Designing a minibinder against a lipocalin-like protein

The surface covered here is a stretch of beta strands and neighboring loops, with a mix of polar, nonpolar and charged side chains. It belongs to a lipocalin-like domain-containing protein from Pseudomonadota. Every structure and binding outcome below is computed rather than measured.

Target sequence: MSAAHKMTGLLVCLLPLALPAHAATDNRQLLGTWTLTASDNVNPDGSRLHLYGDDPQGTLNFDATGHYSLQIMSKVRPKFAANDKSKGTPEEYRATVVGTQCHFGTYTINEKDHTITMHVEHATYSNWEGANLTWPYTVDSERATFTVPHPSIGGPGVYGEIAYVRTH

Starting 65-residue minibinder: SSSSSSEADEAYESFLFRMIRLLREALQNTDDEEDRKIARKMLRMVFKMYQRFPKSQGDDDYFAL

Predicted structure:
Amino acid sequence: MSAAHKMTGLLVCLLPLALPAHAATDNRQLLGTWTLTASDNVNPDGSRLHLYGDDPQGTLNFDATGHYSLQIMSKVRPKFAANDKSKGTPEEYRATVVGTQCHFGTYTINEKDHTITMHVEHATYSNWEGANLTWPYTVDSERATFTVPHPSIGGPGVYGEIAYVRTH
Amino acid sequence: SSSSSSEADEAYESFLFRMIRLLREALQNTDDEEDRKIARKMLRMVFKMYQRFPKSQGDDDYFAL
Repeated sequence: MSAAHKMTGLLVCLLPLALPAHAATDNRQLLGTWTLTASDNVNPDGSRLHLYGDDPQGTLNFDATGHYSLQIMSKVRPKFAANDKSKGTPEEYRATVVGTQCHFGTYTINEKDHTITMHVEHATYSNWEGANLTWPYTVDSERATFTVPHPSIGGPGVYGEIAYVRTH
Repeated sequence: SSSSSSEADEAYESFLFRMIRLLREALQNTDDEEDRKIARKMLRMVFKMYQRFPKSQGDDDYFAL
């Protein structure tokens, strides 16, 4: 058991007293359409792994009825040589699948924790259907960032960051 | 153990999420490199604490490399 594990109890007791200025954040700040600027894993030394390349493309929309939609695409995806989706090469299929992430569903905001939970109804990677993705976020009038606190790739202390700017 | 529904586990998880928010805001808003180093160390600790939860509480953020 590491020393960090034993420190957990002390931190729980002290930190809630420090949040007066930001407790009133209106969840309406996330409403609308956002343009993706980065999707990275951040290593403990601050270096970054760009999950969808250096220039990822995508949008994220949150509407007032409680629905969201998310699309991420690597800019480097092949065109199918046969121009027929049923006649791709294995590499064409692989690169298209791993370079694309789309999902939609409903969302809820926990204002106390400042997290968003996306309830995935459907996804291009169908293994995610029915998943609940809970991400800490920050938001202002122009920018939104989302933290992936337990990414599937990377060692201890690695976290994901998905960054957006508001679409005008 | 994967007791994600207990009140103690939920309170601890909630505390860790609030710590993550505060530390990321500190990193975004401070110019002092020593303060940034401290915030990064604390953030690394908090992520390691969170990552001791079973993955049923976290995301499966699978992606292309």

Each variant is made from the incumbent, the best design so far. Substituted residues are always the binder's, and the residues they touch are the target's.

1. Arg24→Met + Asp61→Gly + Phe63→Ile changes helices 1 and 3. The starting design cannot be placed reliably on the target, so the old contacts are unknown. Predicted binding is improved, and this variant becomes the incumbent. Met24 lies across two strands, on Pro136, Tyr137, Thr138, Thr145, Phe146 and Thr147. Ile63 meets Tyr125, while Gly61 makes only glancing contacts. Flexible, uncharged methionine plausibly suits the strands better than arginine, though no substitution is tested alone.

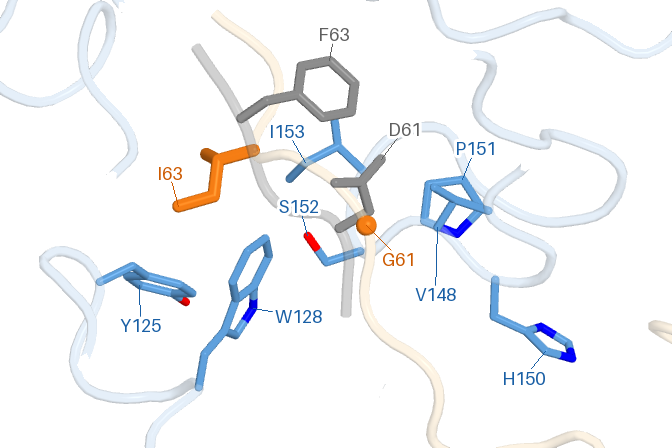
Phe63→Ile and Asp61→Gly, with old side chains gray, new ones orange, and target residues including Tyr125, Trp128 and His150 blue. The close-ups each come from a single predicted structure, whose polar contacts are dashed; the text goes by what most predictions agree on, which may be fewer bonds.

2. Arg40→Trp + Tyr62→Gly + Ile63→Phe alters helices 2 and 3. Arg40 forms a salt bridge with Glu161, close to the like-charged Arg48. Tyr62 touches Val148 and makes a backbone hydrogen bond to Ser152, and Ile63 meets Tyr125. The variant is predicted to bind far worse and is dropped. It has no dependable placement, perhaps because the salt bridge is gone and glycine loosens helix 3.

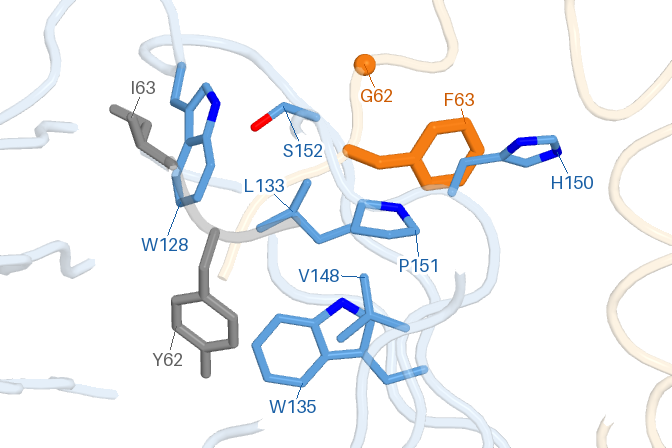
Tyr62→Gly and Ile63→Phe, overlaid on the earlier pose near target Trp128, Val148 and Ser152.

3. Phe47→Asp + Tyr62→His + Ile63→Val replaces a helix 2 ring resting on Thr147, Pro149 and Tyr159, plus the helix 3 residues touching Val148 and Tyr125. Predicted affinity decreases sharply, and the incumbent stays. No convincing complex emerges. Putting a charged aspartate against a largely nonpolar patch is one likely cost.

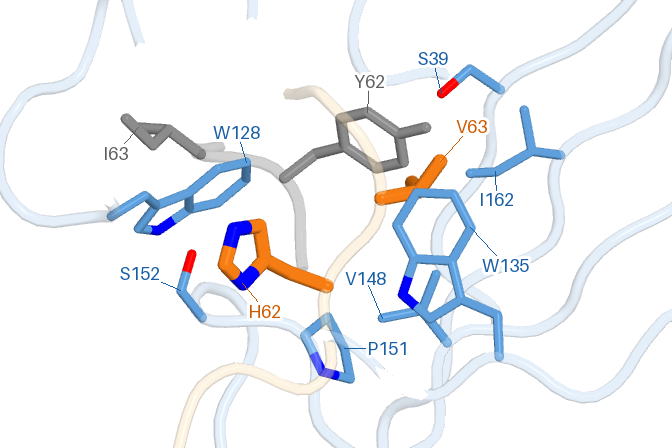
Tyr62→His and Ile63→Val, overlaid on the earlier pose near target Trp128, Trp135 and Val148.

4. In Ile20→Asp + Asp60→Glu + Gly61→Pro, the old helix 1 isoleucine sits on Pro136, while both helix 3 residues graze the area around His150. The variant is much less likely to bind, by the model, and is discarded. Its position on the target is uncertain. Aspartate may be a poor partner for the nonpolar Pro136, and the new proline may distort helix 3.

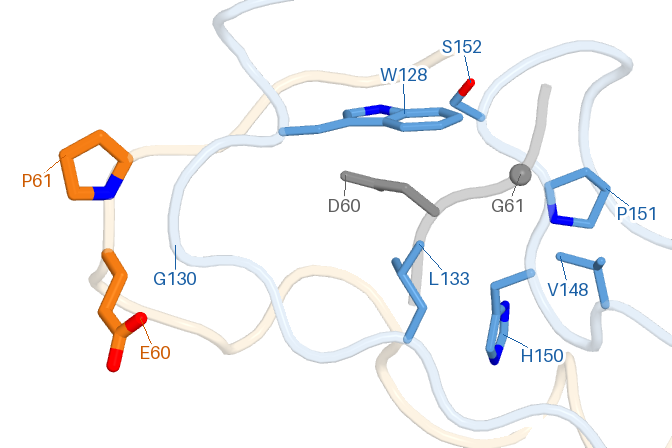
Asp60→Glu and Gly61→Pro, overlaid on the earlier pose near target Trp128, Leu133 and His150.

5. Next is Arg18→His + Arg44→Lys + Gln57→Glu. Arg18 in helix 1 touches Lys112 and pairs with Asp113, Arg44 in helix 2 lies on Pro44, Gly46 and Tyr159, and loop residue Gln57 brushes His150. Predicted binding is greatly reduced, so the incumbent stands. Losing the Asp113 salt bridge could contribute, but with no reliable complex the cause is unclear.

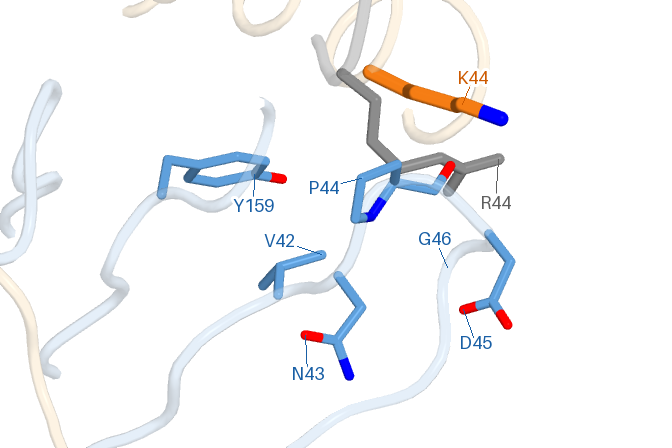
Arg44→Lys, overlaid on the earlier pose near target Pro44, Gly46 and Tyr159.

6. Phe17→Leu + Glu25→Leu + Arg44→Asp revisits the arginine on Pro44, Gly46 and Tyr159. In helix 1, Phe17 covers Asp113, Thr115, Thr134 and Pro136, and Glu25 touches Thr138. Predicted binding is essentially unchanged, and nothing is kept. Leu17 retains Asp113 and Thr115, Leu25 retains Thr138, and Asp44 holds only Pro44. The binder shifts, bringing its Arg18 against Asp113 and its Lys55 against His150, which may offset the losses.

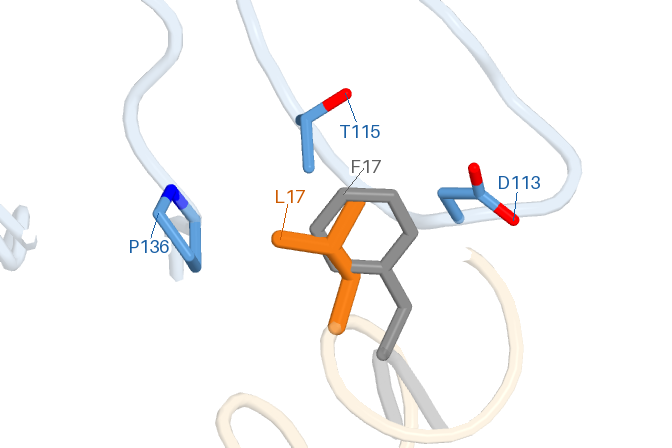
Phe17→Leu near target Asp113, Thr115 and Pro136, with the old binder overlaid on the new pose.

7. Glu25→Gly + Phe47→His + Asp60→Asn changes the contact with Thr138, the ring on Thr147, Pro149 and Tyr159, and a light touch on Leu133 and His150. Predicted affinity stays about level, and the incumbent remains. His47 keeps the ring's partners and adds a hydrogen bond to Thr147, so it seems a fair replacement. Gly25 only skims Thr138, and Asn60 has no lasting partner.

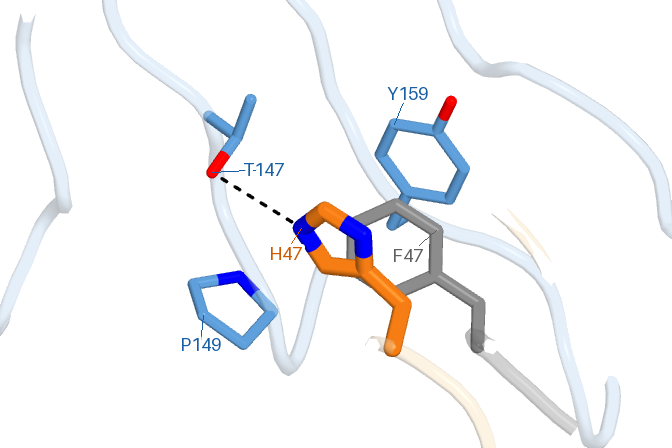
Phe47→His beside target Thr147, Pro149 and Tyr159.

8. Arg40→Lys + Leu43→Lys + Gln57→Val involves the Glu161 salt bridge, a helix 2 leucine against Tyr159, and a faint loop contact with His150. The combination is predicted to diminish binding severely and is dropped. The model finds no trustworthy arrangement. A charge may be unwelcome against the Tyr159 ring, and Lys40 may not reproduce arginine's geometry.

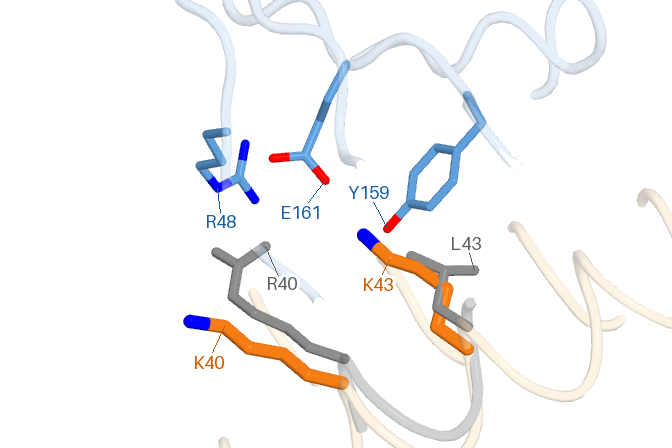
Leu43→Lys and Arg40→Lys, overlaid on the earlier pose near target Arg48, Tyr159 and Glu161.

9. Arg21→His + Arg44→Met replaces a helix 1 arginine on His114 and the helix 2 arginine on Pro44, Gly46 and Tyr159. Predicted affinity increases greatly, making this the incumbent. In a shifted pose, His21 touches His114 and Thr138 and hydrogen-bonds to the Tyr137 backbone. Met44 covers Val42, Asn43, Pro44 and Tyr159, and binder Lys48 reaches Pro156. Both the hydrogen bond and the nonpolar packing may help, but their shares cannot be separated.

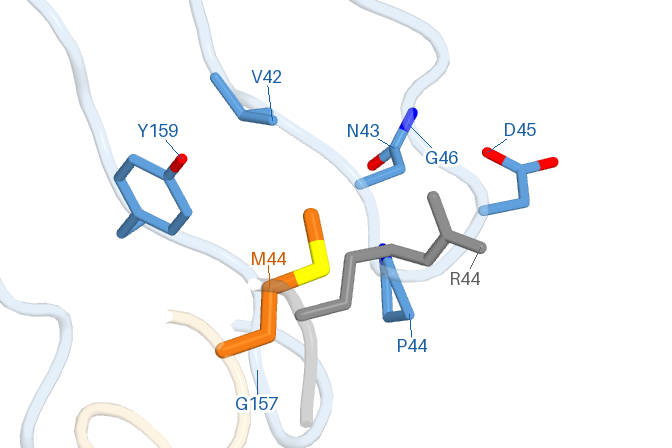
Arg44→Met beside target Val42, Asn43, Pro44 and Tyr159.

10. In Leu23→Phe + Gln51→Leu + Tyr62→Ser, helix 1's Leu23 has no regular partner, and Tyr62 now rests on Leu133. Helix 2's Gln51 touches His150 and hydrogen-bonds to the backbone of Gly157 and Val158. The variant is predicted to bind about as well and is not adopted. Phe23 stays off the target, Leu51 meets Pro149 and His150, and Ser62 meets His150 and Ser152. As the binder shifts, its Lys48 leaves Pro156 and Gly157 while its Leu65 gains Ile153, so gains and losses may cancel.

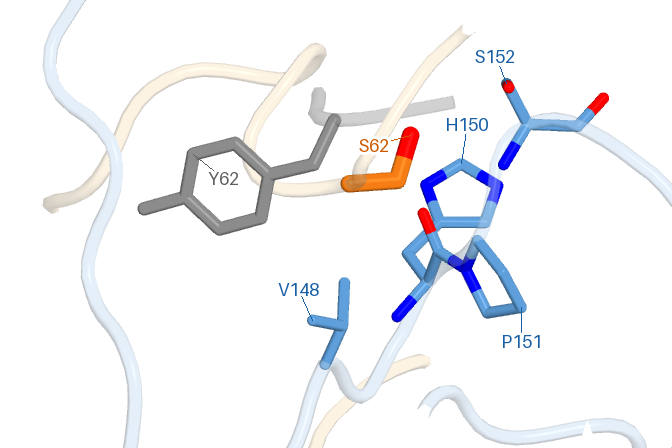
Tyr62→Ser near target His150 and Ser152, with the old binder overlaid on the new pose.

11. Arg18→Gln + Asp35→Gln neutralizes the arginine touching Lys112 and Asp113, and a helix 2 aspartate with no stable contact. Predicted binding is about the same, leaving the incumbent in place. Gln18 keeps Lys112, Gln35 grazes target Leu17, and binder Met44 slips off Val42. The Asp113 salt bridge appears dispensable, perhaps because repulsion from Lys112 disappears with it.

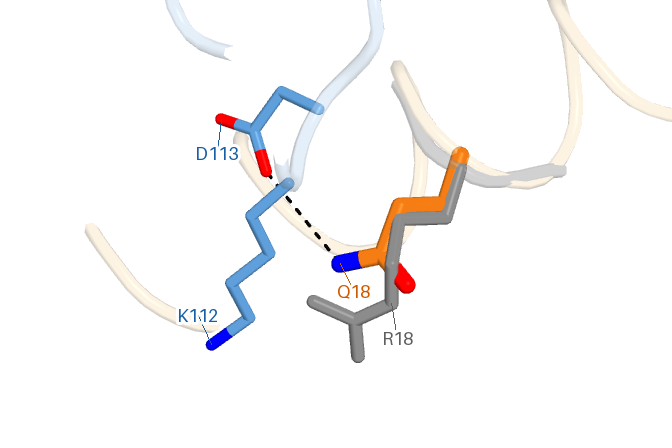
Arg18→Gln near target Lys112 and Asp113, with the old binder overlaid on the new pose.

12. Ser14→Tyr + Met24→Ser + Tyr62→Val changes a helix 1 hydrogen bond to Asp113, the methionine spanning two strands, and the ring on Leu133. By the model, this variant is far less likely to bind, and it is set aside. It cannot be positioned with confidence. Serine is probably too small to fill methionine's place, although a bulky Tyr14 could also crowd Asp113.

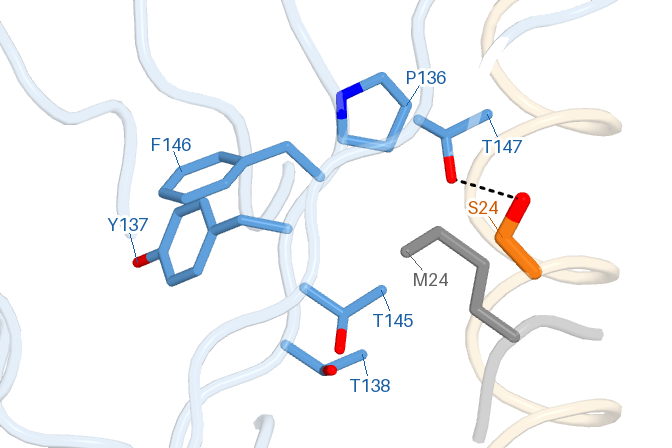
Met24→Ser beside target Pro136, Tyr137, Thr138, Thr145, Phe146 and Thr147.

13. Met24→Leu + Gln51→Ser + Leu65→Tyr alters the same methionine, the glutamine bonded to Gly157 and Val158, and the terminal residue, which brushes target Leu51. Predicted affinity decreases steeply, and the incumbent holds. Leu24 reaches only Thr147 and Tyr159, Ser51 skims His150, and Tyr65 lies on Leu51, Val148 and Ile162. The binder moves: its Arg18 loses Lys112 and Asp113, and its His21 trades the Tyr137 backbone for those of Asp113 and His114. Branched leucine may fit the strands poorly, and the new contacts apparently do not compensate.

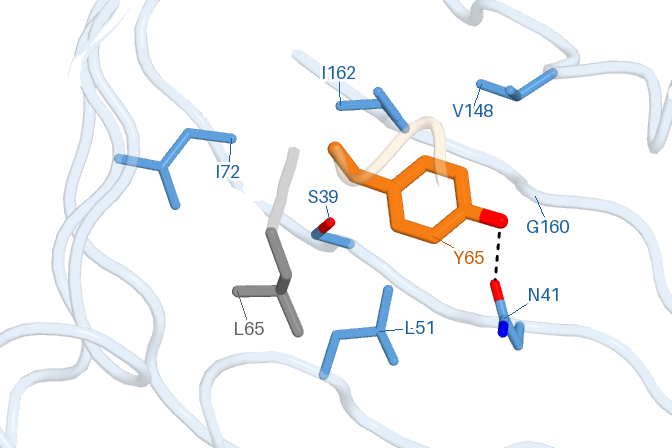
Leu65→Tyr near target Leu51, Val148 and Ile162, with the old binder overlaid on the new pose.

14. Gly61→Asp + Ala64→Gly changes residues in helix 3 and the tail, neither with a persistent contact. Predicted binding is effectively unchanged, and neither is retained. With a shift in pose, Asp61 meets Leu133 and Gly64 grazes Trp128, Val148 and His150. These contacts seem to add little.

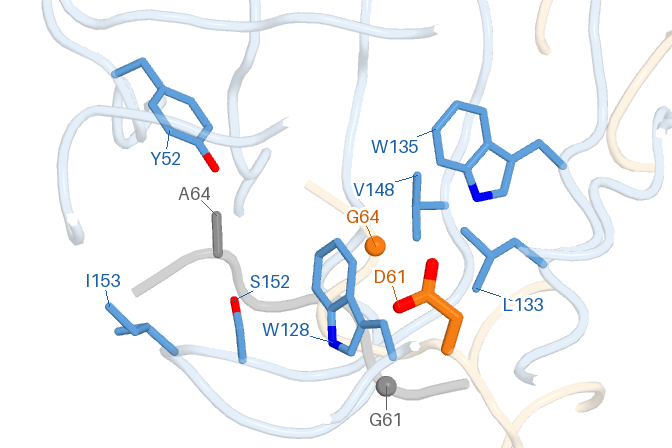
Gly61→Asp and Ala64→Gly beside target Trp128, Leu133 and Val148.

15. Phe47→Val + Ile63→Arg + Leu65→Gly replaces the ring on Thr147, Pro149 and Tyr159, and residues lightly touching His150 and target Leu51. The set is predicted to boost binding and becomes the incumbent. Val47 keeps only Tyr159, Arg63 rests on Leu133, and Gly65 skims Pro151. The binder resettles, its Ile20 gaining Thr147 and its Gln28 hydrogen-bonding to Thr145, while its Met44 and Lys48 shed some contacts. The smaller valine may let helix 1 sit better, though the other substitutions could be responsible.

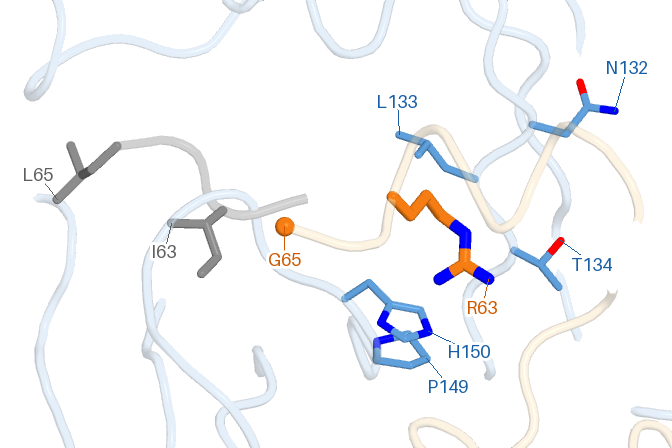
Ile63→Arg and Leu65→Gly near target Asn132, Leu133 and His150, with the old binder overlaid on the new pose.

16. Phe17→Tyr + Glu25→Val + Gln28→Lys lies entirely in helix 1. Phe17 covers Asp113, Thr115, Thr134 and Pro136, Glu25 grazes Thr138, and Gln28 hydrogen-bonds to Thr138 and Thr145. Predicted affinity holds roughly steady, so the incumbent stays. Tyr17 keeps the same partners, Val25 makes only faint contacts, and Lys28 forms a salt bridge with Asp140 that may replace the lost hydrogen bonds. Helix 2 gains contacts at Pro156 and Gly157, while binder Met44 leaves Tyr159 and Arg63 leaves Leu133.

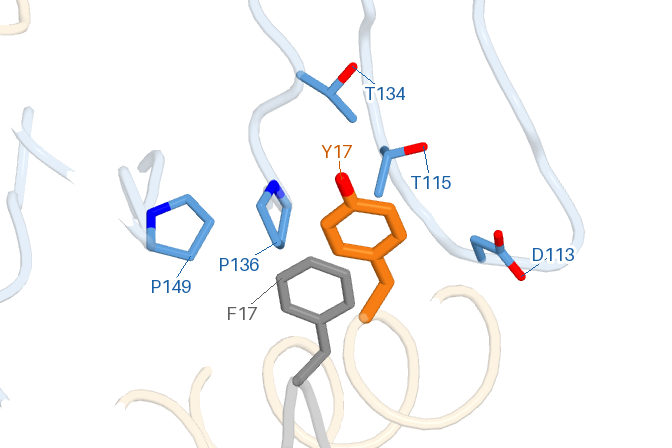
Phe17→Tyr beside target Asp113, Thr115, Thr134 and Pro136.

The best design accumulates variants 1, 9 and 15. It has a confidently modelled interface and is predicted to bind far better than the start.

Final sequence: SSSSSSEADEAYESFLFRMIHLLMEALQNTDDEEDRKIARKMLMMVVKMYQRFPKSQGDDGYRAG

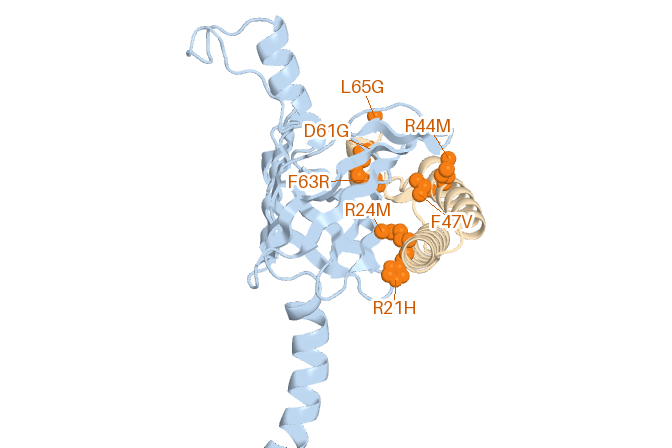
The final complex, with the target pale blue, the binder pale orange, and side chains that differ from the start as orange spheres.

The predictions favor a binder that lays helix 1 along the target's strands. That means methionine at binder position 24, a nonpolar residue at 20 against Pro136, an aromatic ring or leucine at 17, and histidine at 21 to reach the Tyr137 backbone. Polar side chains at 14 and 28 add hydrogen bonds, while the charge at 18 looks optional.

On helix 2, they favor Arg40 opposite target Glu161, and uncharged residues around target Tyr159: Leu43, Met44 and Val47. Binder Gln51 bonds to the target's loop backbone, though leucine is tolerated. Helix 3 and the tail change partners readily and offer weaker guidance.

The changes to avoid are aspartate at binder position 20 or 47, lysine at 43, proline at 61, and replacing Met24 or Arg40. Each accompanies a large drop in predicted binding, but always alongside other substitutions, so its individual role remains an inference.